The target is an M48 family peptidase from Planctomycetota.

Target sequence: MRETIATWLGSFALDPVLRTHAVEVFTALPEPVRRDLMDDPAFVICDIAAGPDALAEVPVGLPQPGRGARSVALKRTLIRRPAAFVRWVIAHELAHAHLRNEGREPGEDPERAADALAAEWGYPRP

Starting nanobody, numbered sequentially along the chain: QVQLQESGGGLVQAGGSLRLSCAASGSIFIIFVADWDRQAPGKQRELVATIGVMAKTRYADSVKGRFTISRDNAKNTVYLQMNSLKPEDTAVYYCNALILLREGQLGRYWGQGTQVTVSS

All structures and binding effects are computational predictions, and none was measured experimentally.

## Design 1

The binder receives serine in place of both Glu103 and Gly104 in CDR3. Glu103 has no steady contact, and Gly104 grazes target Ile48 and Ala49. The binder is now predicted to bind more readily, and this design becomes the running best. Ser104 rests against target Ala49 and hydrogen-bonds to Arg76, whereas Ser103 only brushes Ala49. The hydroxyl at 104 may anchor the loop, although neither edit is tested alone.

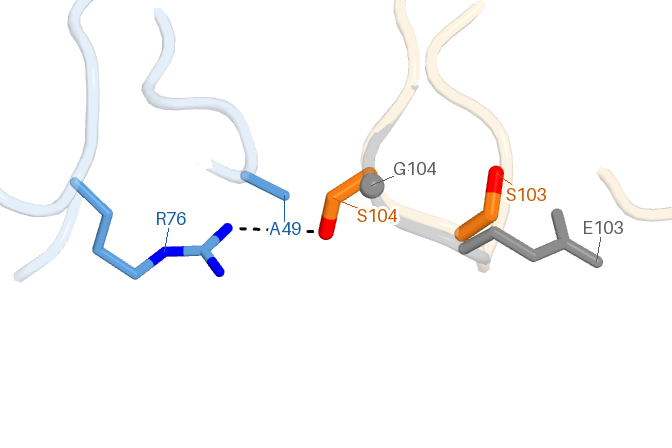
Serine in place of Glu103 and Gly104 (old side chains gray, new orange), with target Ala49 and Arg76 in blue. These views use one predicted model apiece and draw its polar contacts as dashes; only those that persist from model to model count as bonds in the text.

## Design 2

CDR1 takes tyrosine in place of both Phe29, which grazes target Ala13, and Phe32, which sits against target Phe12, Val44 and Cys46. The prediction: a worse binder than the running best. Tyr32 keeps those contacts and hydrogen-bonds to the target's Ala13 backbone, but binder Met54 stops packing against target Ser11. The new bond may not repay the cost of bringing a hydroxyl into a nonpolar patch.

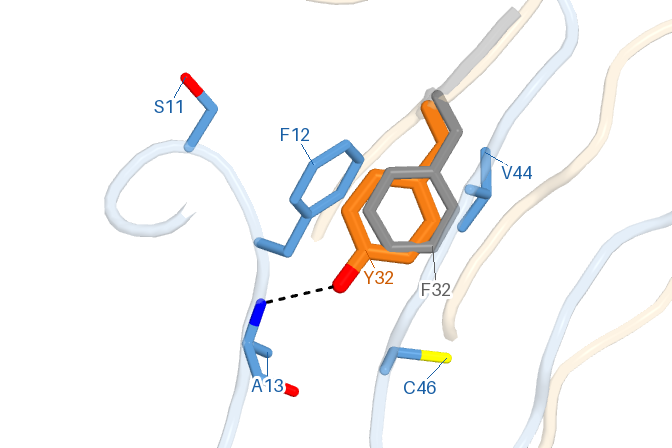
Tyrosine in place of Phe32, with target Phe12, Ala13, Val44 and Cys46.

## Design 3

The edits are proline in place of Phe29 and lysine in place of Arg108 in CDR3, residues that lightly touch target Ala13 and Val60, respectively. With these edits, the complex is expected to form far less readily. Pro29 has no steady contact, and Lys108 still skims Val60. Such small contact changes do not explain the loss, though proline might distort CDR1.

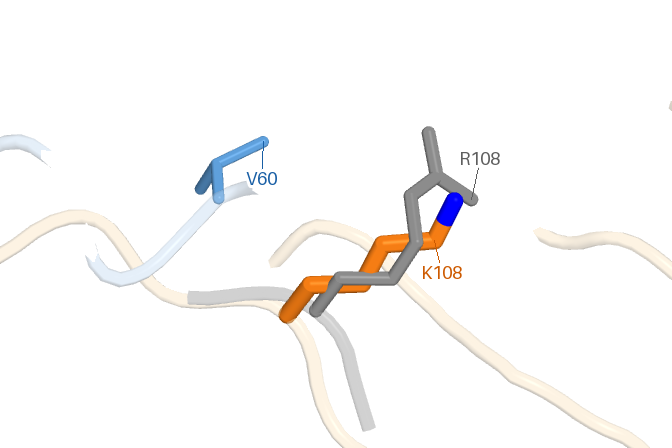
Lysine in place of Arg108, with target Val60.

## Design 4

CDR2 receives threonine in place of Val53, which lies against target Ser11 and Phe12, and tyrosine in place of Thr57, which grazes target Pro41. If these edits are introduced, binding is predicted to improve, and both join the running best. Thr53 keeps valine's contacts and hydrogen-bonds to Ser11, plausibly because it offers a hydroxyl on the same branched shape. Tyr57 remains peripheral but could also contribute. Binder Lys56 no longer packs against target Asp39.

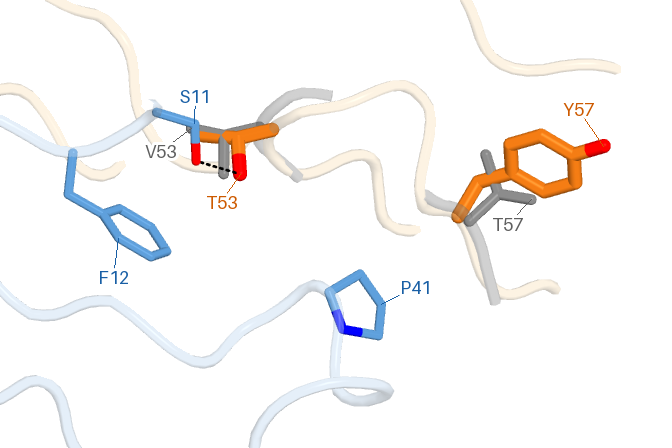
Threonine in place of Val53 and tyrosine in place of Thr57, with target Ser11, Phe12 and Pro41.

## Design 5

This design has leucine in place of Phe32 and valine in place of Leu106 in CDR3. Both original residues contact target Cys46, and Phe32 also covers Phe12 and Val44. The binder is now predicted to bind far less readily than the running best. No reliable bound arrangement emerges, but shrinking both side chains may leave this hydrophobic surface poorly covered.

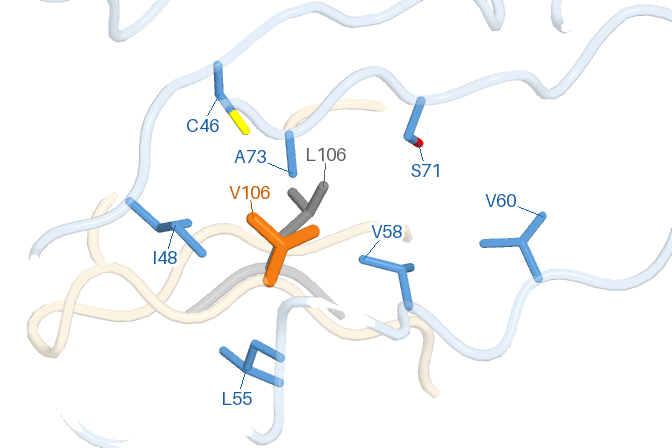
Valine in place of Leu106, with target Cys46, Ile48, Val58 and Val60.

## Design 6

Leucine in place of Phe32, the ring on the target's Phe12 patch, is paired with alanine in place of Gly52, a CDR2 residue that brushes target Pro41. The computed result: a much worse binder. Its position on the target is uncertain. Loss of the ring, crowding by the added methyl group, or both could be responsible.

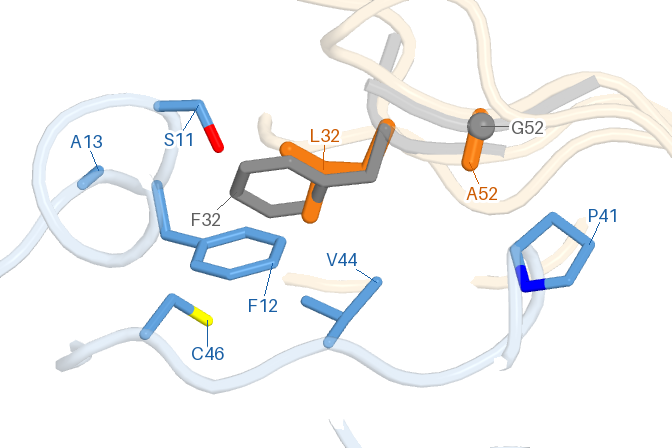
Leucine in place of Phe32 and alanine in place of Gly52, overlaid on the earlier pose with target Phe12, Pro41 and Val44.

## Design 7

CDR2 takes asparagine in place of Met54 and tyrosine in place of Lys56. Met54 lies along the target helix at Thr7, Trp8 and Ser11, while Lys56 contacts target Pro41 and hydrogen-bonds to the Met38 backbone. If the binder undergoes these edits, its complex is predicted to form far less readily. The new contacts cannot be assigned, but asparagine lacks methionine's nonpolar reach, and tyrosine may not reproduce lysine's backbone bond.

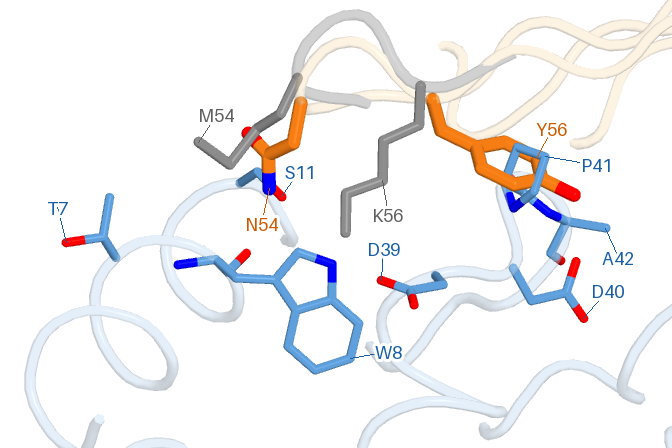
Asparagine in place of Met54 and tyrosine in place of Lys56, overlaid on the earlier pose with target Trp8, Ser11, Asp39 and Pro41.

## Design 8

The edits are methionine in place of Thr50, which contacts target Pro41 from CDR2, and glutamine in place of Met54, which meets the target's Trp8 helix. With both introduced, predicted binding weakens. Met50 now also reaches target Ala42 and Arg67. Gln54 lies against target Trp8 and Ser11, hydrogen-bonding to the Trp8 backbone and to Ser11, and binder Phe29 and Ile30 settle against target Ala13. These additions may not offset the cost of taking a polar amide out of water or accommodating a longer residue at 50.

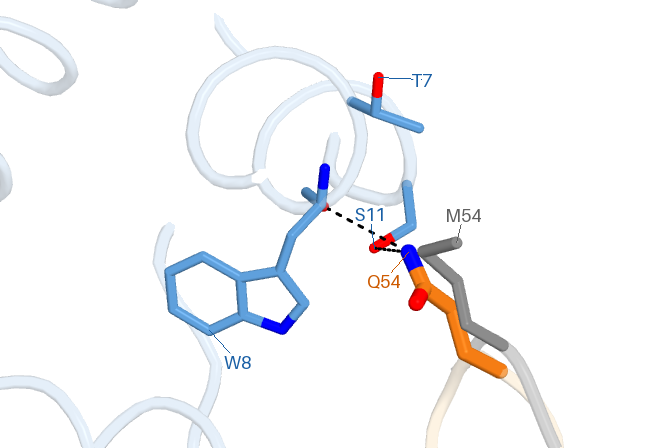
Glutamine in place of Met54, with target Thr7, Trp8 and Ser11.

## Design 9

CDR2 carries phenylalanine in place of Met54, beside target Trp8, and tyrosine in place of Arg58, which forms a salt bridge with target Asp40 and leans on Pro41. The binder is now expected to bind far less readily, and it cannot be placed with confidence. Tyrosine cannot supply the charge that pairs with Asp40, and a rigid ring may fit the helix less well than flexible methionine.

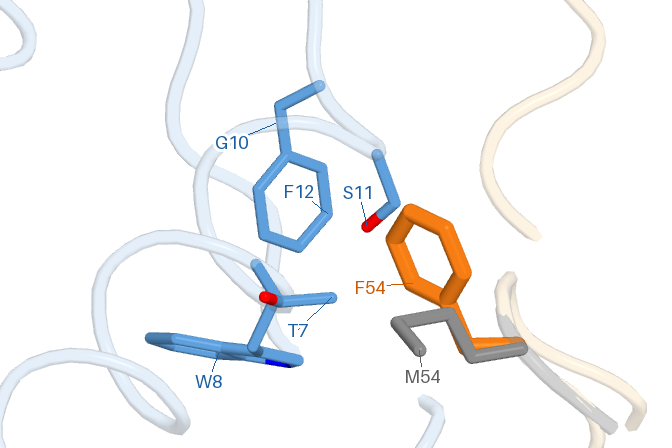
Phenylalanine in place of Met54, overlaid on the earlier pose with target Thr7, Trp8 and Ser11.

## Design 10

Threonine in place of Met54, on the target's Trp8 helix, accompanies tyrosine in place of Gly107, a CDR3 residue that skims target Val60. The prediction: a far worse binder. The modelled complex is too uncertain to interpret. Threonine may be too short to span the helix surface, and tyrosine could strain or crowd CDR3.

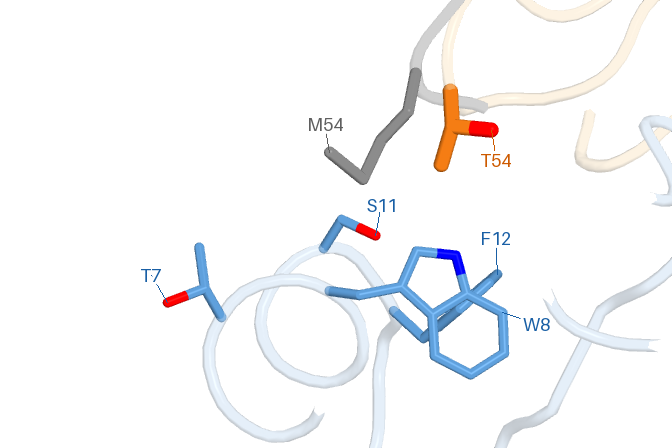
Threonine in place of Met54, with target Thr7, Trp8, Ser11 and Phe12.

## Design 11

The binder receives glutamine in place of both Thr53, which contacts target Phe12 and hydrogen-bonds to Ser11, and Leu106, which rests on target Cys46. After these edits, the complex is predicted to form much less readily, and no dependable arrangement is found. Glutamine may be too long for position 53 and too polar for position 106.

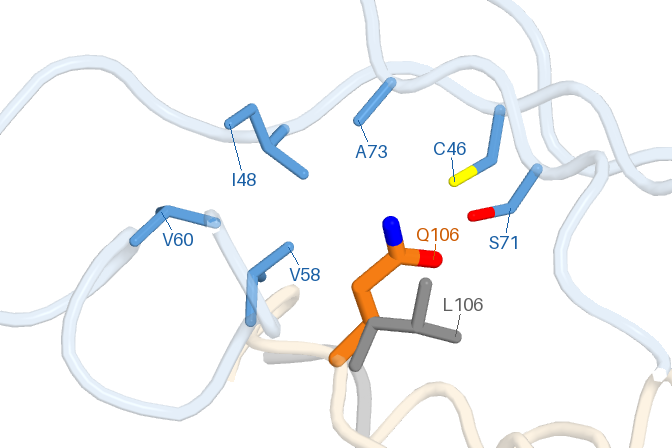
Glutamine in place of Leu106, with target Cys46, Ile48, Val58 and Val60.

## Design 12

CDR1 takes lysine in place of Ile30, which grazes target Ala13, and tyrosine in place of Ala34, which has no steady contact. If these edits are introduced, binding is expected to improve, and both enter the running best. Lys30 hydrogen-bonds to the backbone of target Ser11, and binder Phe32 gains contact with target Ala13. Lysine's length and amino group probably let it reach an exposed carbonyl. Tyr34 stays off the target, so any contribution from it is likely indirect.

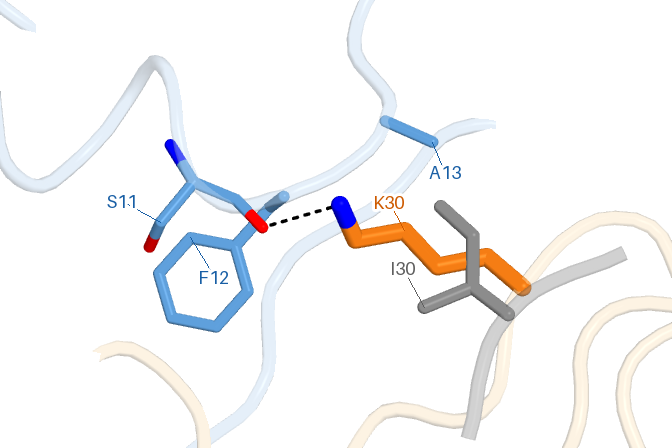
Lysine in place of Ile30, with target Ser11, Phe12 and Ala13.

## Design 13

The edits are leucine in place of Phe32, which now covers target Phe12, Ala13, Val44 and Cys46, and tyrosine in place of Met54, which contacts target Trp8 and Ser11. The binder is now predicted to bind far less readily than the running best. Leu32 retains only Val44, whereas Tyr54 lies against target Thr7, Trp8 and Ser11. Binder Lys56 trades its bond to the target's Met38 backbone for a salt bridge with Asp39. Leucine appears unable to span the patch, consistent with designs 5 and 6, although Tyr54 may share responsibility.

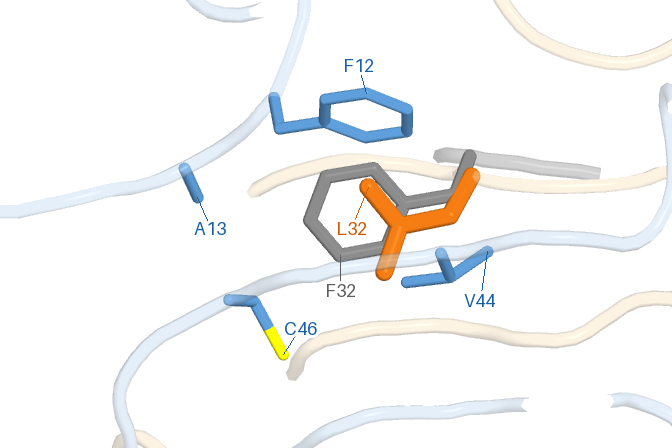
Leucine in place of Phe32, with target Phe12, Ala13, Val44 and Cys46.

## Design 14

CDR2 receives glutamine in place of Gly52 and isoleucine in place of Lys56. Both original residues border target Pro41, and Lys56 also bonds to the Met38 backbone. The computed result: a much worse binder, with no well-defined placement. Isoleucine's side chain cannot donate that hydrogen bond, and position 52 may have little spare room.

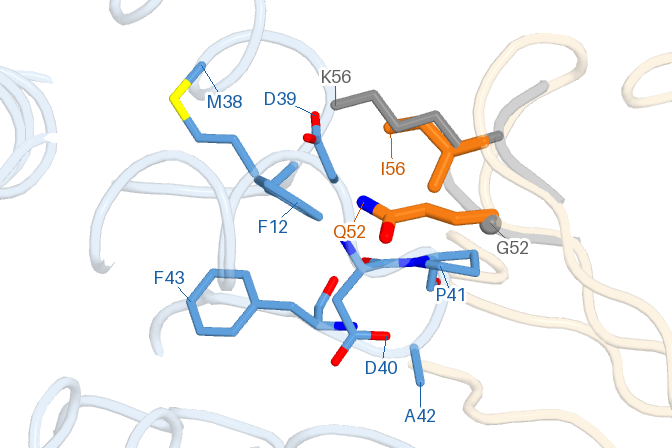
Glutamine in place of Gly52 and isoleucine in place of Lys56, overlaid on the earlier pose with target Met38, Asp39 and Pro41.

## Design 15

This design has tyrosine in place of Arg58, the partner of target Asp40 and Pro41, and lysine in place of Leu106, which contacts target Cys46. If the binder undergoes these edits, its complex is expected to form far less readily. The new contacts are unresolved, but the edits probably forfeit a salt bridge and put a charge against a nonpolar surface.

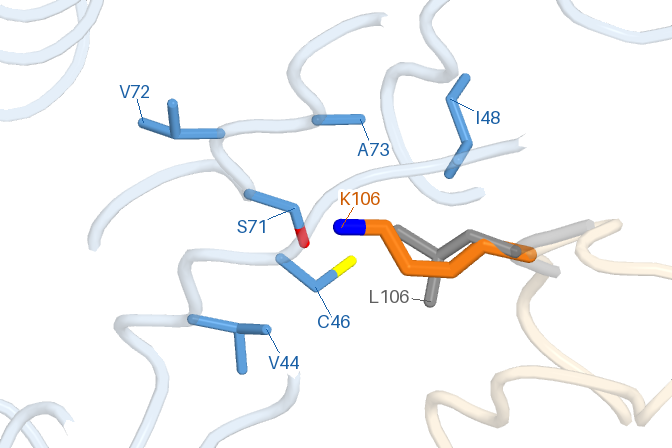
Lysine in place of Leu106, overlaid on the earlier pose with target Val44, Cys46 and Ile48.

## The overall best and the target's preferences

Design 12 is the overall best and is predicted to bind far better than the start, with a confidently modelled interface. It carries the new residues Lys30, Tyr34, Thr53, Tyr57, Ser103 and Ser104.

Final sequence: QVQLQESGGGLVQAGGSLRLSCAASGSIFKIFVYDWDRQAPGKQRELVATIGTMAKYRYADSVKGRFTISRDNAKNTVYLQMNSLKPEDTAVYYCNALILLRSSQLGRYWGQGTQVTVSS

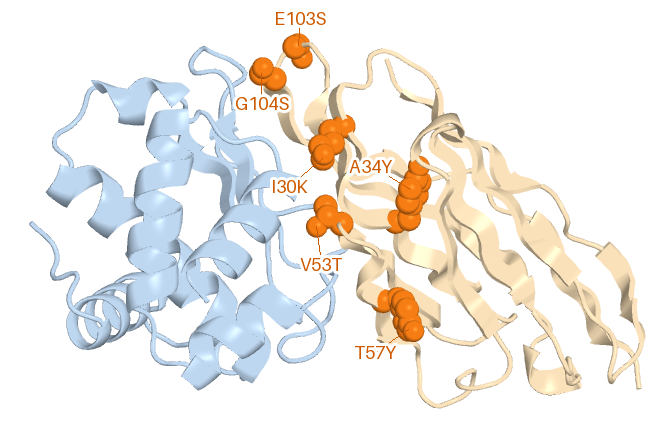
The final complex, with the target pale blue, the binder pale orange and side chains that differ from the start as orange spheres.

Because all edits come in pairs, preferences at single positions are inferences. The predictions favor a hydrophobic core: phenylalanine at binder position 32 across target Phe12, Ala13, Val44 and Cys46, leucine at 106 on Cys46, and flexible methionine at 54 against Trp8 and Ser11. Binder Val33, Thr50 and Leu98 add packing around target Pro41, Ala42 and Val44.

Around this core, they favor well-placed polar groups. Lysines at binder positions 30 and 56 reach the target backbone at Ser11 and Met38, and arginine at 58 pairs with target Asp40. Small hydroxyl-bearing residues at 53 and 104 bond to target Ser11 and Arg76, and the backbone at 104 also bonds to that of target Ala49.

The predictions disfavor designs that shrink Phe32 or give it a hydroxyl, shorten Leu106 or make it polar, or exchange Met54 for a polar or aromatic residue. Those that replace Phe29, enlarge Gly52 or remove the charge at 56 or 58 also fare worse, and extra hydrogen bonds do not by themselves ensure better predicted binding.